The target is Phage tail assembly protein, from Pandoraea sp. ISTKB; the sequence shown may be one domain of it.

Target sequence: MPEAKKLETISVPLTYPIDINGVKVDVLTMRRPKVRDTRAAQQTSGGDDGEYEIHLFAALIGGAPSDLDALDMEDYDALQNAFRRFRSVRREANGGRGEDVRQASGAGAGGES

Starting antibody Fv, VH then VL, each chain numbered sequentially as shown: VH: QVQLQQSGAELVRAGSSVKMSCKASGYTSFDGLINWVKQRPGQGLEWIGYIPTHSDKTSYNEKFKGKTTLTVDRSSSTAYMQLRSLTSEDAAVYFCARVEIDLTNGESQVRISWGQGTTLTVSS VL: DIQMTQTTSSLSASLGDRVTISCRASQDVSNWLNWYQQKPDGTVKLLIYYASSLASGVPSRFSGSGSGTDYSLTISNLEHEDIATYFCQQVKSSPRTFGGGTKLEIK

The two are predicted to dock like this:
């Protein structure tokens, strides 16, 4: 019997594998973000917009910000897409009357300094 | 075990400079936001500034901009604070504190680890 | 600069008591407020972040509350290890100012 299903993780295959702590990594698993994740990343990044997202994504994949330093930008874009997928499901449920700027709201998970 | 190890006490002449260190001990990654805090005897805490470990976007309390320089050396997992043109007003204990994400429970929390403090004495 | 005021500089209480330490900001800090404990030997640790979130490893007898400009740290069931000075700090904007501290003594 399937329970009511909430997407809990998204696997992100890497086009260009990276090394994390001596281990070759070719997939990252991003967990579903919560508000507490955005608040923690705000404090650890000092609220800097560029650093904030790196800190948030690192936490969501279970790693440290420095683990993401070696990512190809194509793979970083894939992380951004995974993050947006967690937030876009609600707009589909609105029966098609939703506002057309749905992707912009995905970027606002914690953009305060 | 102390997670941040600060350099030892300093006795330095007025007018000179001092550079103190804050090293991440143990074998954790060197990530986060390194804050520096001043405490004069019998007084409260005063925020000096912070430096991210993986960015050059340092933030200073304006009061300290001409007095201090914050740097990091990622290869040695060490943050530094230099104080210049020392006066008796600079005699204090100086703390470093690292703000980082704590994932121990599988969800993001904030951990702030404080060093033990470095005592600075200024001689005339 | 946002000024942080802890009007009570010293507080005396008995083991097992509940105490509340107040911290007021000169302007809204939107819950971007941390609480720290400094033991008599000078060591400092985080108790509460974001006004009410308990830091890892901190006993649940510590709690934070408040919003806007008015914040409180509550310590329930006081123990001897709670002898310390308690500081608030706003982390909304630079400079990230501290309150003056509240020294807690147990009689």
């Amino acid at each position: 019997m399937p329970e009511a299903k909430k997407l809990e993780t998204i696997s992100v295959p890497l086009t260009y594998p990276i090394d994390i702590n001596g281990v070759k990594v070719d997939v990252l698993t991003m967990r579903r973000p919560k508000v507490r994740d955005t608040r923690a990343a705000q404090q650890t990044s000092g609220g800097d917009d560029g650093e904030y997202e790196i800190h948030l994504f690192a936490a969501l994949i279970g790693g440290a910000p420095s683990d993401l330093d070696a990512l190809d930008m194509e793979d970083y874009d894939a992380l951004q897409n995974a993050f947006r997928r967690f937030r876009s499901v609600r707009r589909e449920a609105n029966g098609g009357r939703g506002e057309d700027v749905r992707q912009a709201s995905g970027a606002g998970a914690g953009g305060e300094s | 075990q102390v997670q941040l190890q600060q350099s030892g006490a300093e006795l330095v002449r007025a007018g000179s400079s001092v550079k103190m260190s804050c090293k991440a001990s143990g074998y954790t990654s060197f990530d986060g936001l390194i804050n520096w805090v001043k405490q004069r005897p019998g007084q409260g805490l005063e925020w000096i500034g912070y430096i991210p470990t993986h960015s050059d976007k340092t933030s200073y309390n304006e009061k300290f901009k001409g007095k201090t320089t914050l740097t990091v050396d990622r290869s040695s997992s060490t943050a530094y604070m230099q104080l210049r043109s020392l006066t008796s007003e600079d005699a204090a204990v100086y703390f470093c504190a690292r703000v980082e994400i704590d994932l121990t429970n599988g969800e993001s929390q904030v951990r702030i680890s404080w060093g033990q403090g470095t005592t600075l004495t200024v001689s005339s | 600069d946002i000024q942080m005021t802890q009007t009570t500089s010293s507080l005396s209480a008995s083991l097992g008591d509940r105490v509340t330490i107040s911290c007021r900001a000169s302007q809204d800090v939107s819950n971007w407020l941390n609480w720290y404990q400094q033991k008599p030997d000078g060591t400092v640790k985080l108790l509460i972040y974001y006004a009410s979130s308990l830091a890892s490893g901190v006993p649940s007898r510590f709690s934070g509350s408040g919003s806007g400009t008015d914040y409180s740290l509550t310590i329930s069931n006081l123990e001897h290890e709670d002898i310390a000075t308690y500081f608030c700090q706003q982390v909304k904007s630079s400079p990230r100012t501290f309150g003056g501290g509240t020294k807690l003594e147990i009689k």

Every structure and every effect on binding described here was computed by a model; none was measured in an experiment.

The first variant carried the mutation VH Leu103Tyr, in CDR-H3. In the parent, meaning the best design so far and here the starting antibody, Leu103 packed against target Ala59 and Gly62. Binding by the Leu103Tyr variant was predicted to trail that of the parent by a wide margin. The modelled pose was too uncertain for the contacts of Tyr103 to be read. A bulkier side chain with a polar end may have been poorly accommodated in this background. The parent was unchanged.

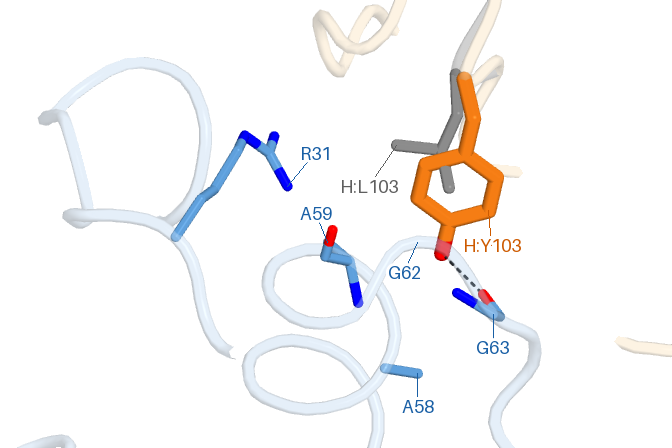
Close-up of VH Leu103Tyr, with the old side chain in gray, the new one in orange and target residues Arg31, Ala58, Ala59, Gly62 and Gly63 in blue. Only one of the repeated predictions is pictured each time, with dashes for its possible hydrogen bonds; the description keeps to bonds found in a majority of the models.

The next variant carried VH Leu33Ser, in CDR-H1. Leu33 packed on target Ser45. Carrying Leu33Ser, the binder was expected to attach to the target much less firmly. Again the model settled on no reliable pose, so the new contacts are unknown. Serine is smaller and more polar than leucine, and probably could not replace its packing surface. The mutation was not kept.

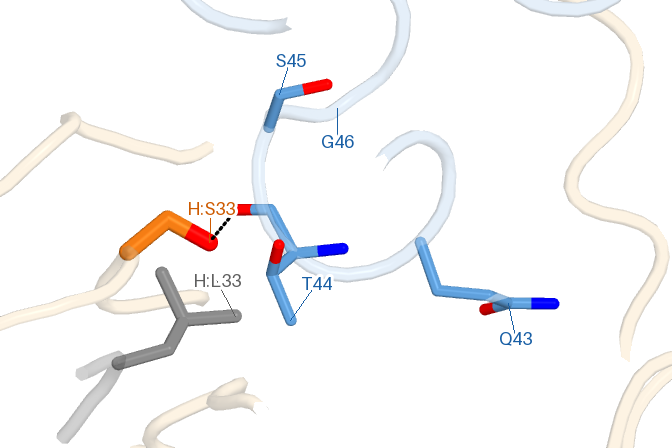
Close-up of VH Leu33Ser beside target residues Gln43, Thr44, Ser45 and Gly46.

VL Tyr49Trp altered a framework residue next to CDR-L2. Tyr49 was only marginally in contact with target Gln43. The predicted outcome of Tyr49Trp was a gain in binding to the target. Trp49 packed on target Arg36, Arg39 and Ala40, while VH Glu107 no longer packed on Arg36, although it had done so in the parent. The larger aromatic surface, well suited to lying against arginine side chains, is a likely reason. This variant became the parent.

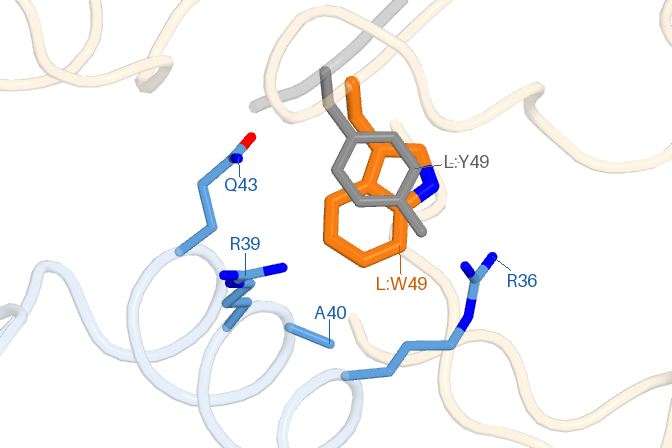
Close-up of VL Tyr49Trp beside target residues Arg36, Arg39, Ala40 and Gln43.

Three mutations were then combined: VH Tyr50Ile (CDR-H2), VH Ser108Met (CDR-H3) and VL Asn34Phe (CDR-L1). Tyr50 hydrogen-bonded to the backbone of target Gly46. Ser108 hydrogen-bonded to target Arg31 and Asp37, packed on Asp37, and offered its own backbone to Arg36. Asn34 hydrogen-bonded to target Gln43. Tyr50Ile/Ser108Met/Asn34Phe seemed, in the prediction, to diminish affinity severely. No dependable pose emerged. Each mutation replaced a side chain able to hydrogen-bond with one that cannot do so in the same way, which may explain the loss, but their separate shares are unknown. The parent stood.

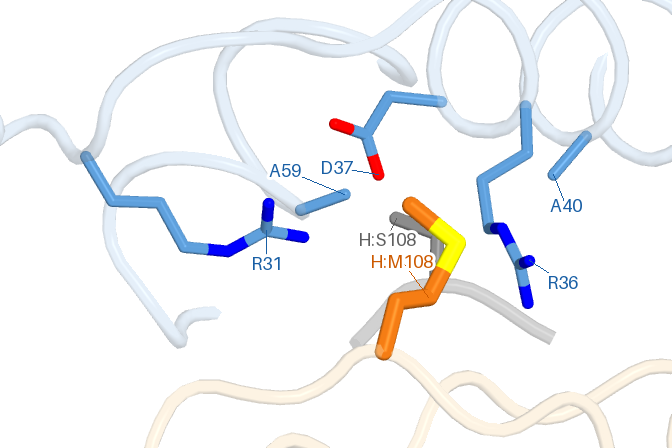
Close-up of VH Ser108Met beside target residues Arg31, Arg36, Asp37, Ala40 and Ala59.

VH Leu103Tyr was made again, now in a parent containing VL Trp49. Leu103 still packed on target Ala59 and Gly62. Binding by this Leu103Tyr variant was predicted to trail that of the parent, though the pose could now be read. Tyr103 packed on target Arg31 instead. VH Glu107 gained packing on Arg36 and VH Gln109 a hydrogen bond to it, while VH Leu33 lost its packing on Thr44. The new contacts with arginine perhaps did not repay the lost nonpolar ones. The mutation was set aside.

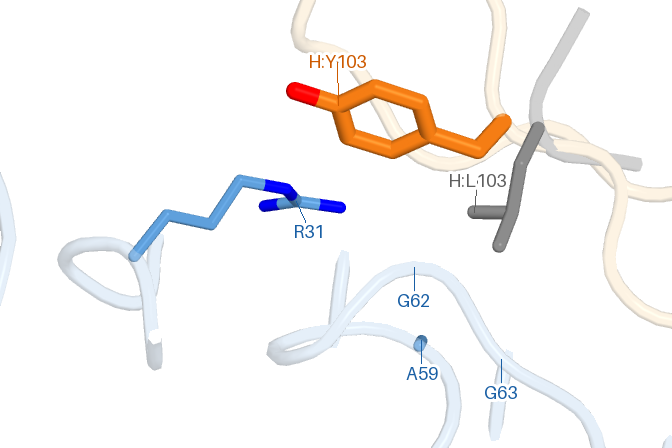
Close-up of VH Leu103Tyr, made in the parent with VL Trp49, beside target residues Arg31, Ala59, Gly62 and Gly63.

VH Val99Ala, in CDR-H3, shortened a side chain that packed on target Thr44. Carrying Val99Ala, the binder was predicted to attach to the target with about equal firmness. Ala99 remained close to target Gln43 and Thr44 but made little contact, and VH Ile101 no longer packed on Ala59. The valine packing was probably worth little. With no clear advantage, the variant did not replace the parent.

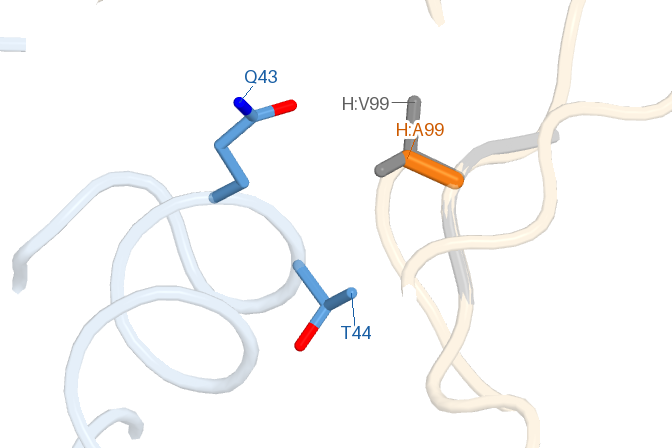
Close-up of VH Val99Ala beside target residues Gln43 and Thr44.

Another variant joined VH Leu33Pro (CDR-H1) with VL Lys92Asn and VL Ser93Gly (both CDR-L3). Leu33 packed on target Thr44 and Ser45; the two VL residues had no lasting contact with the target. The predicted outcome of Leu33Pro/Lys92Asn/Ser93Gly was a large loss of binding to the target. Pro33 kept only Thr44, while Asn92 and Gly93 came near the target's Ala109–Gly110 stretch. Elsewhere, VH Asp31 lost its hydrogen bond to the backbone of Ser66 and VH Lys57 its packing on Asp48, despite new contacts from VH Tyr27, Thr28 and Tyr50. Proline's rigidity may have disturbed CDR-H1, but the mutations were not separated. None was retained.

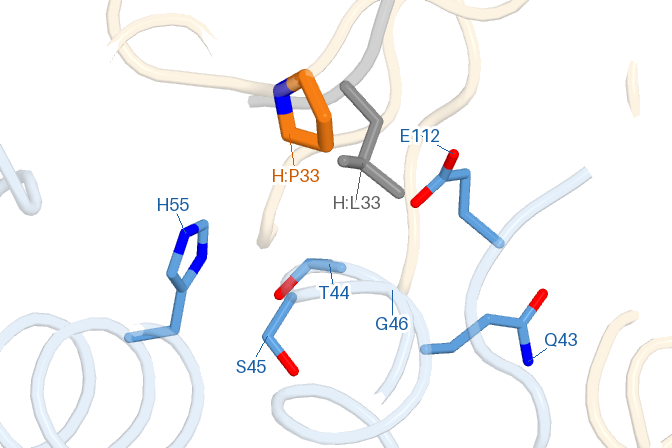
Close-up of VH Leu33Pro beside target residues Gln43, Thr44, Ser45, Gly46, His55 and Glu112.

VH Val110Gln, late in CDR-H3, replaced a residue that packed on target Ala40 and Gln43. Val110Gln seemed, by prediction, to diminish affinity severely. The model gave no trustworthy pose for Gln110. A longer, polar side chain was probably a poor substitute for compact, nonpolar valine beside Ala40. The parent remained in place.

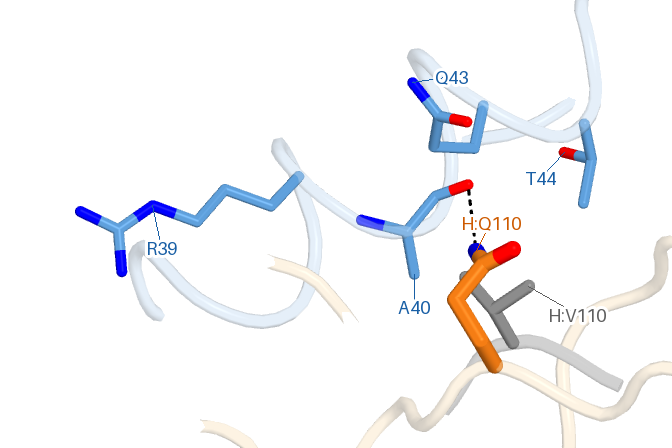
Close-up of VH Val110Gln beside target residues Arg39, Ala40, Gln43 and Thr44.

The next variant combined VH Pro52Leu (CDR-H2) with VH Val99Ala and Glu100Asp (CDR-H3). Pro52 had no steady contact with the target, Val99 packed on target Thr44, and Glu100 only grazed Thr44. Binding by the Pro52Leu/Val99Ala/Glu100Asp variant was predicted to surpass that of the parent. Leu52 packed on target Ser45 and Glu51, whereas Ala99 and Asp100 stayed at the edge of Thr44. VH His54 and Ser55 gained hydrogen bonds to Glu51, and His54 packed on Asp69. In exchange, packing by Leu33 on Ser45 and by Val110 on Gln43 was lost, as was a salt bridge from VH Arg74 to Asp69. Val99Ala alone had changed little, so the new leucine surface is a plausible contributor, though Glu100Asp was never isolated. All three mutations entered the parent.

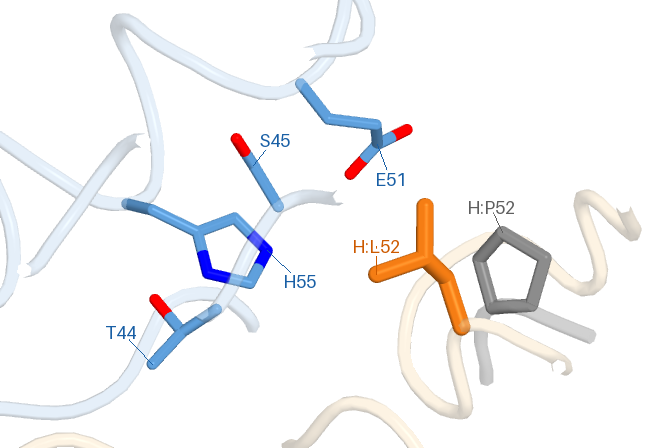
Close-up of VH Pro52Leu beside target residues Thr44, Ser45, Glu51 and His55.

VH Leu52Trp enlarged that CDR-H2 residue, which packed on target Ser45 and Glu51. Carrying Leu52Trp, the binder was expected to attach to the target far less firmly. Trp52 touched more of the target, packing on Thr44, Ser45, Glu51 and His55, and Val110 regained Gln43. However, Leu33 lost its packing on Gly46, and His54 lost both its hydrogen bond to Asp69 and its packing there. The bulk of tryptophan may have displaced these neighbors. Leu52 was kept.

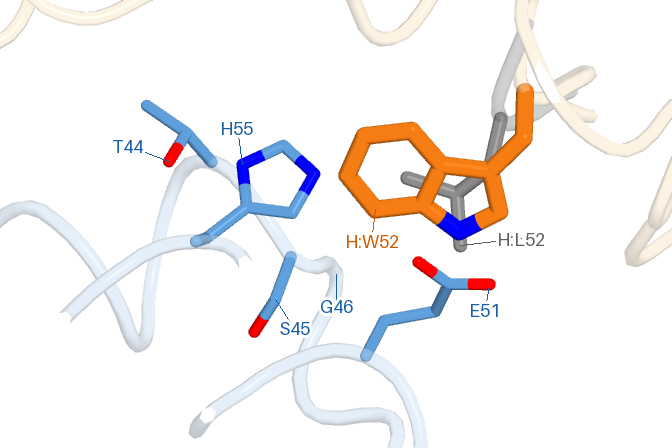
Close-up of VH Leu52Trp beside target residues Thr44, Ser45, Gly46, Glu51 and His55.

VL Ser53Glu, in CDR-L2, put an acid where serine had only skirted target Arg36. The predicted outcome of Ser53Glu was no real change in binding to the target. Glu53 did form a salt bridge with Arg36, while VH Leu33 lost its packing on Gly46. Arg36 already had an acidic partner in VH Glu107, so a second may have added little. The mutation was not carried forward.

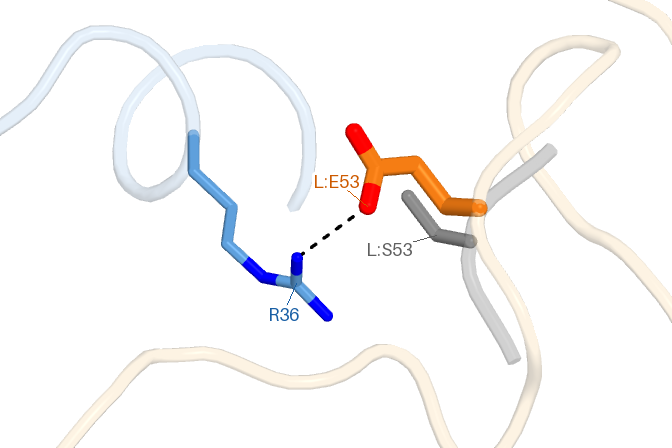
Close-up of VL Ser53Glu beside target residue Arg36.

VH Ser108Gly (CDR-H3) was paired with VL Tyr50Val (CDR-L2). Ser108 hydrogen-bonded to target Arg31 and Asp37, packed on Asp37, and made a backbone hydrogen bond to Arg36; Tyr50 packed on target Arg39. Ser108Gly/Tyr50Val seemed, in the prediction, to diminish affinity. Gly108 merely approached its former partners, while Val50 still packed on Arg39. The salt bridge from VH Glu107 to Arg36 also disappeared. Glycine has no side chain with which to replace serine's hydrogen bonds, a likely factor, although the effect of Tyr50Val was not isolated. The parent was left as it was.

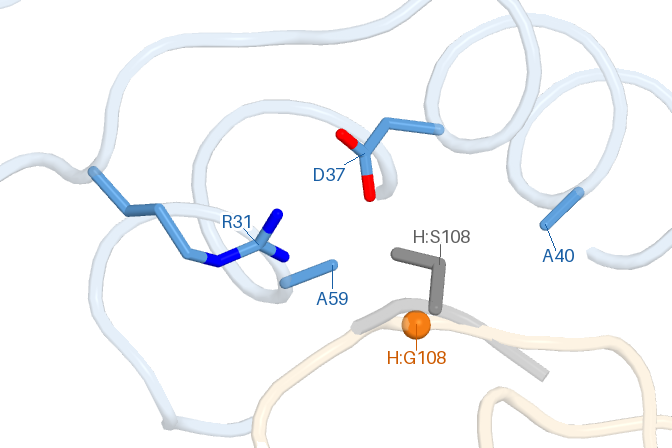
Close-up of VH Ser108Gly beside target residues Arg31, Asp37, Ala40 and Ala59.

VH Leu103Tyr returned, this time with VL Ser53Asn. Leu103 packed on target Ala59 and Gly62, and Ser53 lay at the margin of Arg36. Binding by the Leu103Tyr/Ser53Asn variant was predicted to surpass that of the parent. Tyr103 packed on target Arg31, Asn53 remained marginal to Arg36, and VH His54 lost its contacts with Asp69. An aromatic ring can pack favorably on arginine, but Leu103Tyr alone had fared worse in earlier parents, and these contacts do not explain the reversal. Both mutations were adopted.

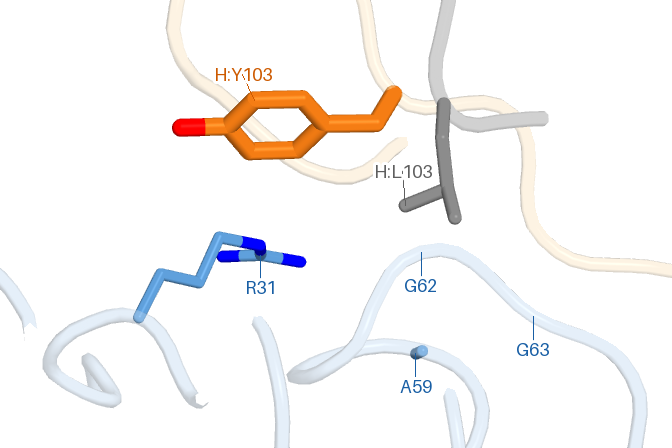
Close-up of VH Leu103Tyr, made together with VL Ser53Asn, beside target residues Arg31, Ala59, Gly62 and Gly63.

VH Asp31Tyr (CDR-H1), VH Val110Tyr (CDR-H3) and VL Val91Asn (CDR-L3) were then combined. Asp31 packed on target Ala64, Pro65 and Ser66 and hydrogen-bonded to both the side chain and backbone of Ser66. Val110 packed on target Ala40, and Val91 on Gln43. Carrying Asp31Tyr/Val110Tyr/Val91Asn, the binder was predicted to attach to the target far less firmly. Tyr31 kept only the packing on Pro65. Tyr110 packed on Ala40, Gln43 and Thr44, and both it and Asn91 hydrogen-bonded to Gln43. These additions evidently did not compensate in the model; losing the compact, charged Asp31 may have mattered, but no single mutation can be blamed. The parent was retained.

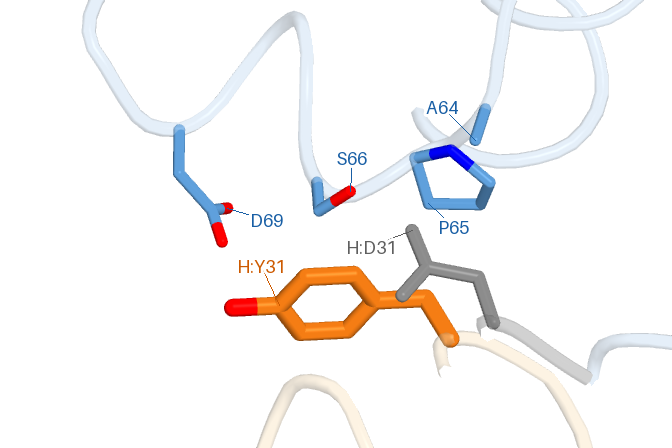
Close-up of VH Asp31Tyr, made with VH Val110Tyr and VL Val91Asn, beside target residues Ala64, Pro65, Ser66 and Asp69.

Another variant joined VH Asp31Tyr and Leu33Val (both CDR-H1) with VL Trp32Phe (CDR-L1). Asp31 had the contacts just described, Leu33 packed on target Thr44 and Gly46, and Trp32 packed on target Arg39, Gln42 and Gln43. The predicted outcome of Asp31Tyr/Leu33Val/Trp32Phe was a large loss of binding to the target. Tyr31 packed on all three of Asp31's neighbors but made no hydrogen bond to Ser66. Val33 kept only Thr44, and Phe32 only Gln42. Smaller side chains at positions 33 and 32 probably covered less of the target, though the shares of the three mutations remain unresolved. None was kept.

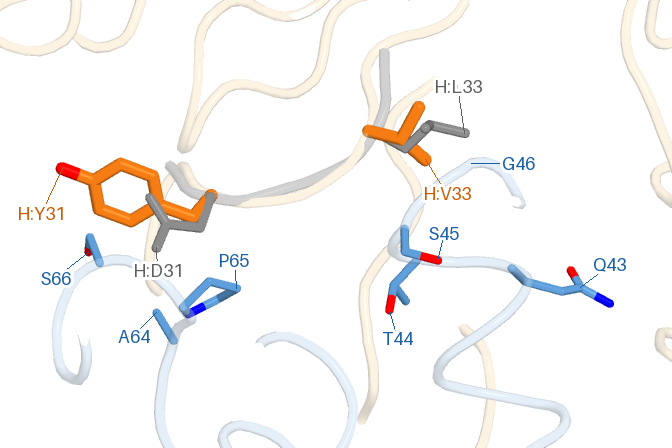
Close-up of VH Asp31Tyr and Leu33Val beside target residues Gln43, Thr44, Ser45, Gly46, Ala64, Pro65 and Ser66.

VH Leu33His placed a polar ring at the same CDR-H1 position, where leucine packed on target Thr44 and Gly46. Leu33His seemed, by prediction, to diminish affinity. His33 hydrogen-bonded to the backbone of target Gln43, Thr44 and Gly46 and still packed on Thr44. Exchanging a nonpolar side chain for a polar one may have cost more than these hydrogen bonds returned. Leu33 stayed.

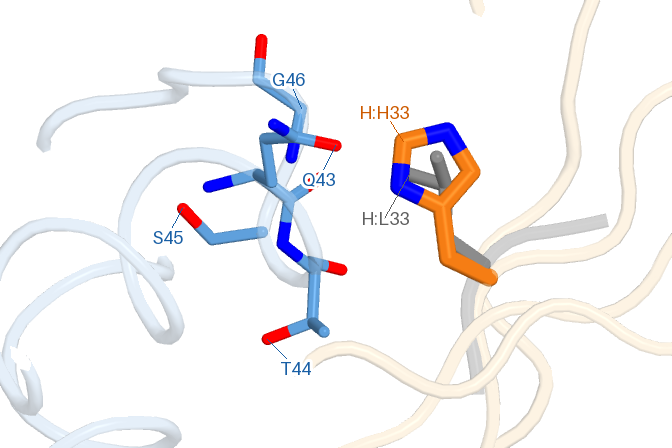
Close-up of VH Leu33His beside target residues Gln43, Thr44, Ser45 and Gly46.

The best design overall was therefore the parent carrying VH Pro52Leu/Val99Ala/Glu100Asp/Leu103Tyr and VL Tyr49Trp/Ser53Asn, with predicted binding far better than that of the starting antibody.

Final antibody Fv, VH then VL: VH: QVQLQQSGAELVRAGSSVKMSCKASGYTSFDGLINWVKQRPGQGLEWIGYILTHSDKTSYNEKFKGKTTLTVDRSSSTAYMQLRSLTSEDAAVYFCARADIDYTNGESQVRISWGQGTTLTVSS VL: DIQMTQTTSSLSASLGDRVTISCRASQDVSNWLNWYQQKPDGTVKLLIWYASNLASGVPSRFSGSGSGTDYSLTISNLEHEDIATYFCQQVKSSPRTFGGGTKLEIK

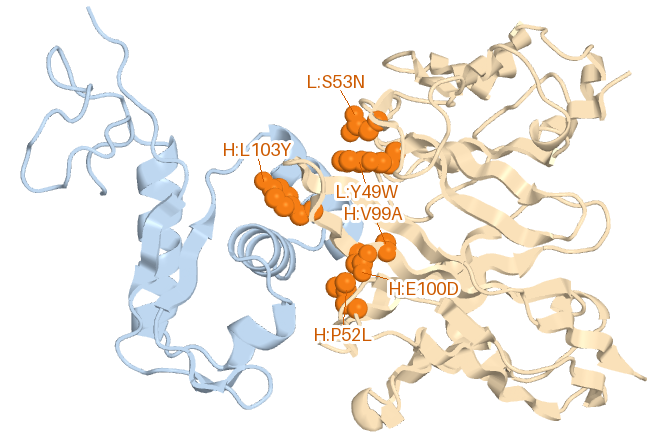
The whole final complex, with the target in pale blue, the binder in pale orange, and the side chains that differ from the start shown as orange spheres.

For this target, the predictions favor a nonpolar, leucine-sized residue at VH 33, facing target Thr44 to Gly46; serine and histidine each fared worse alone, as did proline and valine in combinations. Leucine also suited VH 52, against Ser45 and Glu51, where tryptophan was too much. At VH 110, compact valine beside Ala40 was favored over glutamine, and a combination containing tyrosine also failed. The target's arginine-rich face, Arg36 and Arg39, favored a broad aromatic residue at VL 49, the clearest single gain. Keeping Asp31 near Ser66 and Ser108 near Arg31 and Asp37 is advisable, since every variant that replaced either was predicted to bind worse, though always alongside other mutations. The same caution applies to VL Trp32 and Asn34. VH Glu107, opposite Arg36, and VH Lys57, opposite Asp48 and Glu51, supply matching charges but were never mutated. VH 99 tolerated alanine, and a second acid near Arg36 brought no clear benefit. Tyrosine at VH 103 depended on its background and should be judged only in context. Above all, extra contacts did not guarantee better predicted binding when they came with bulk or polarity that the site did not favor.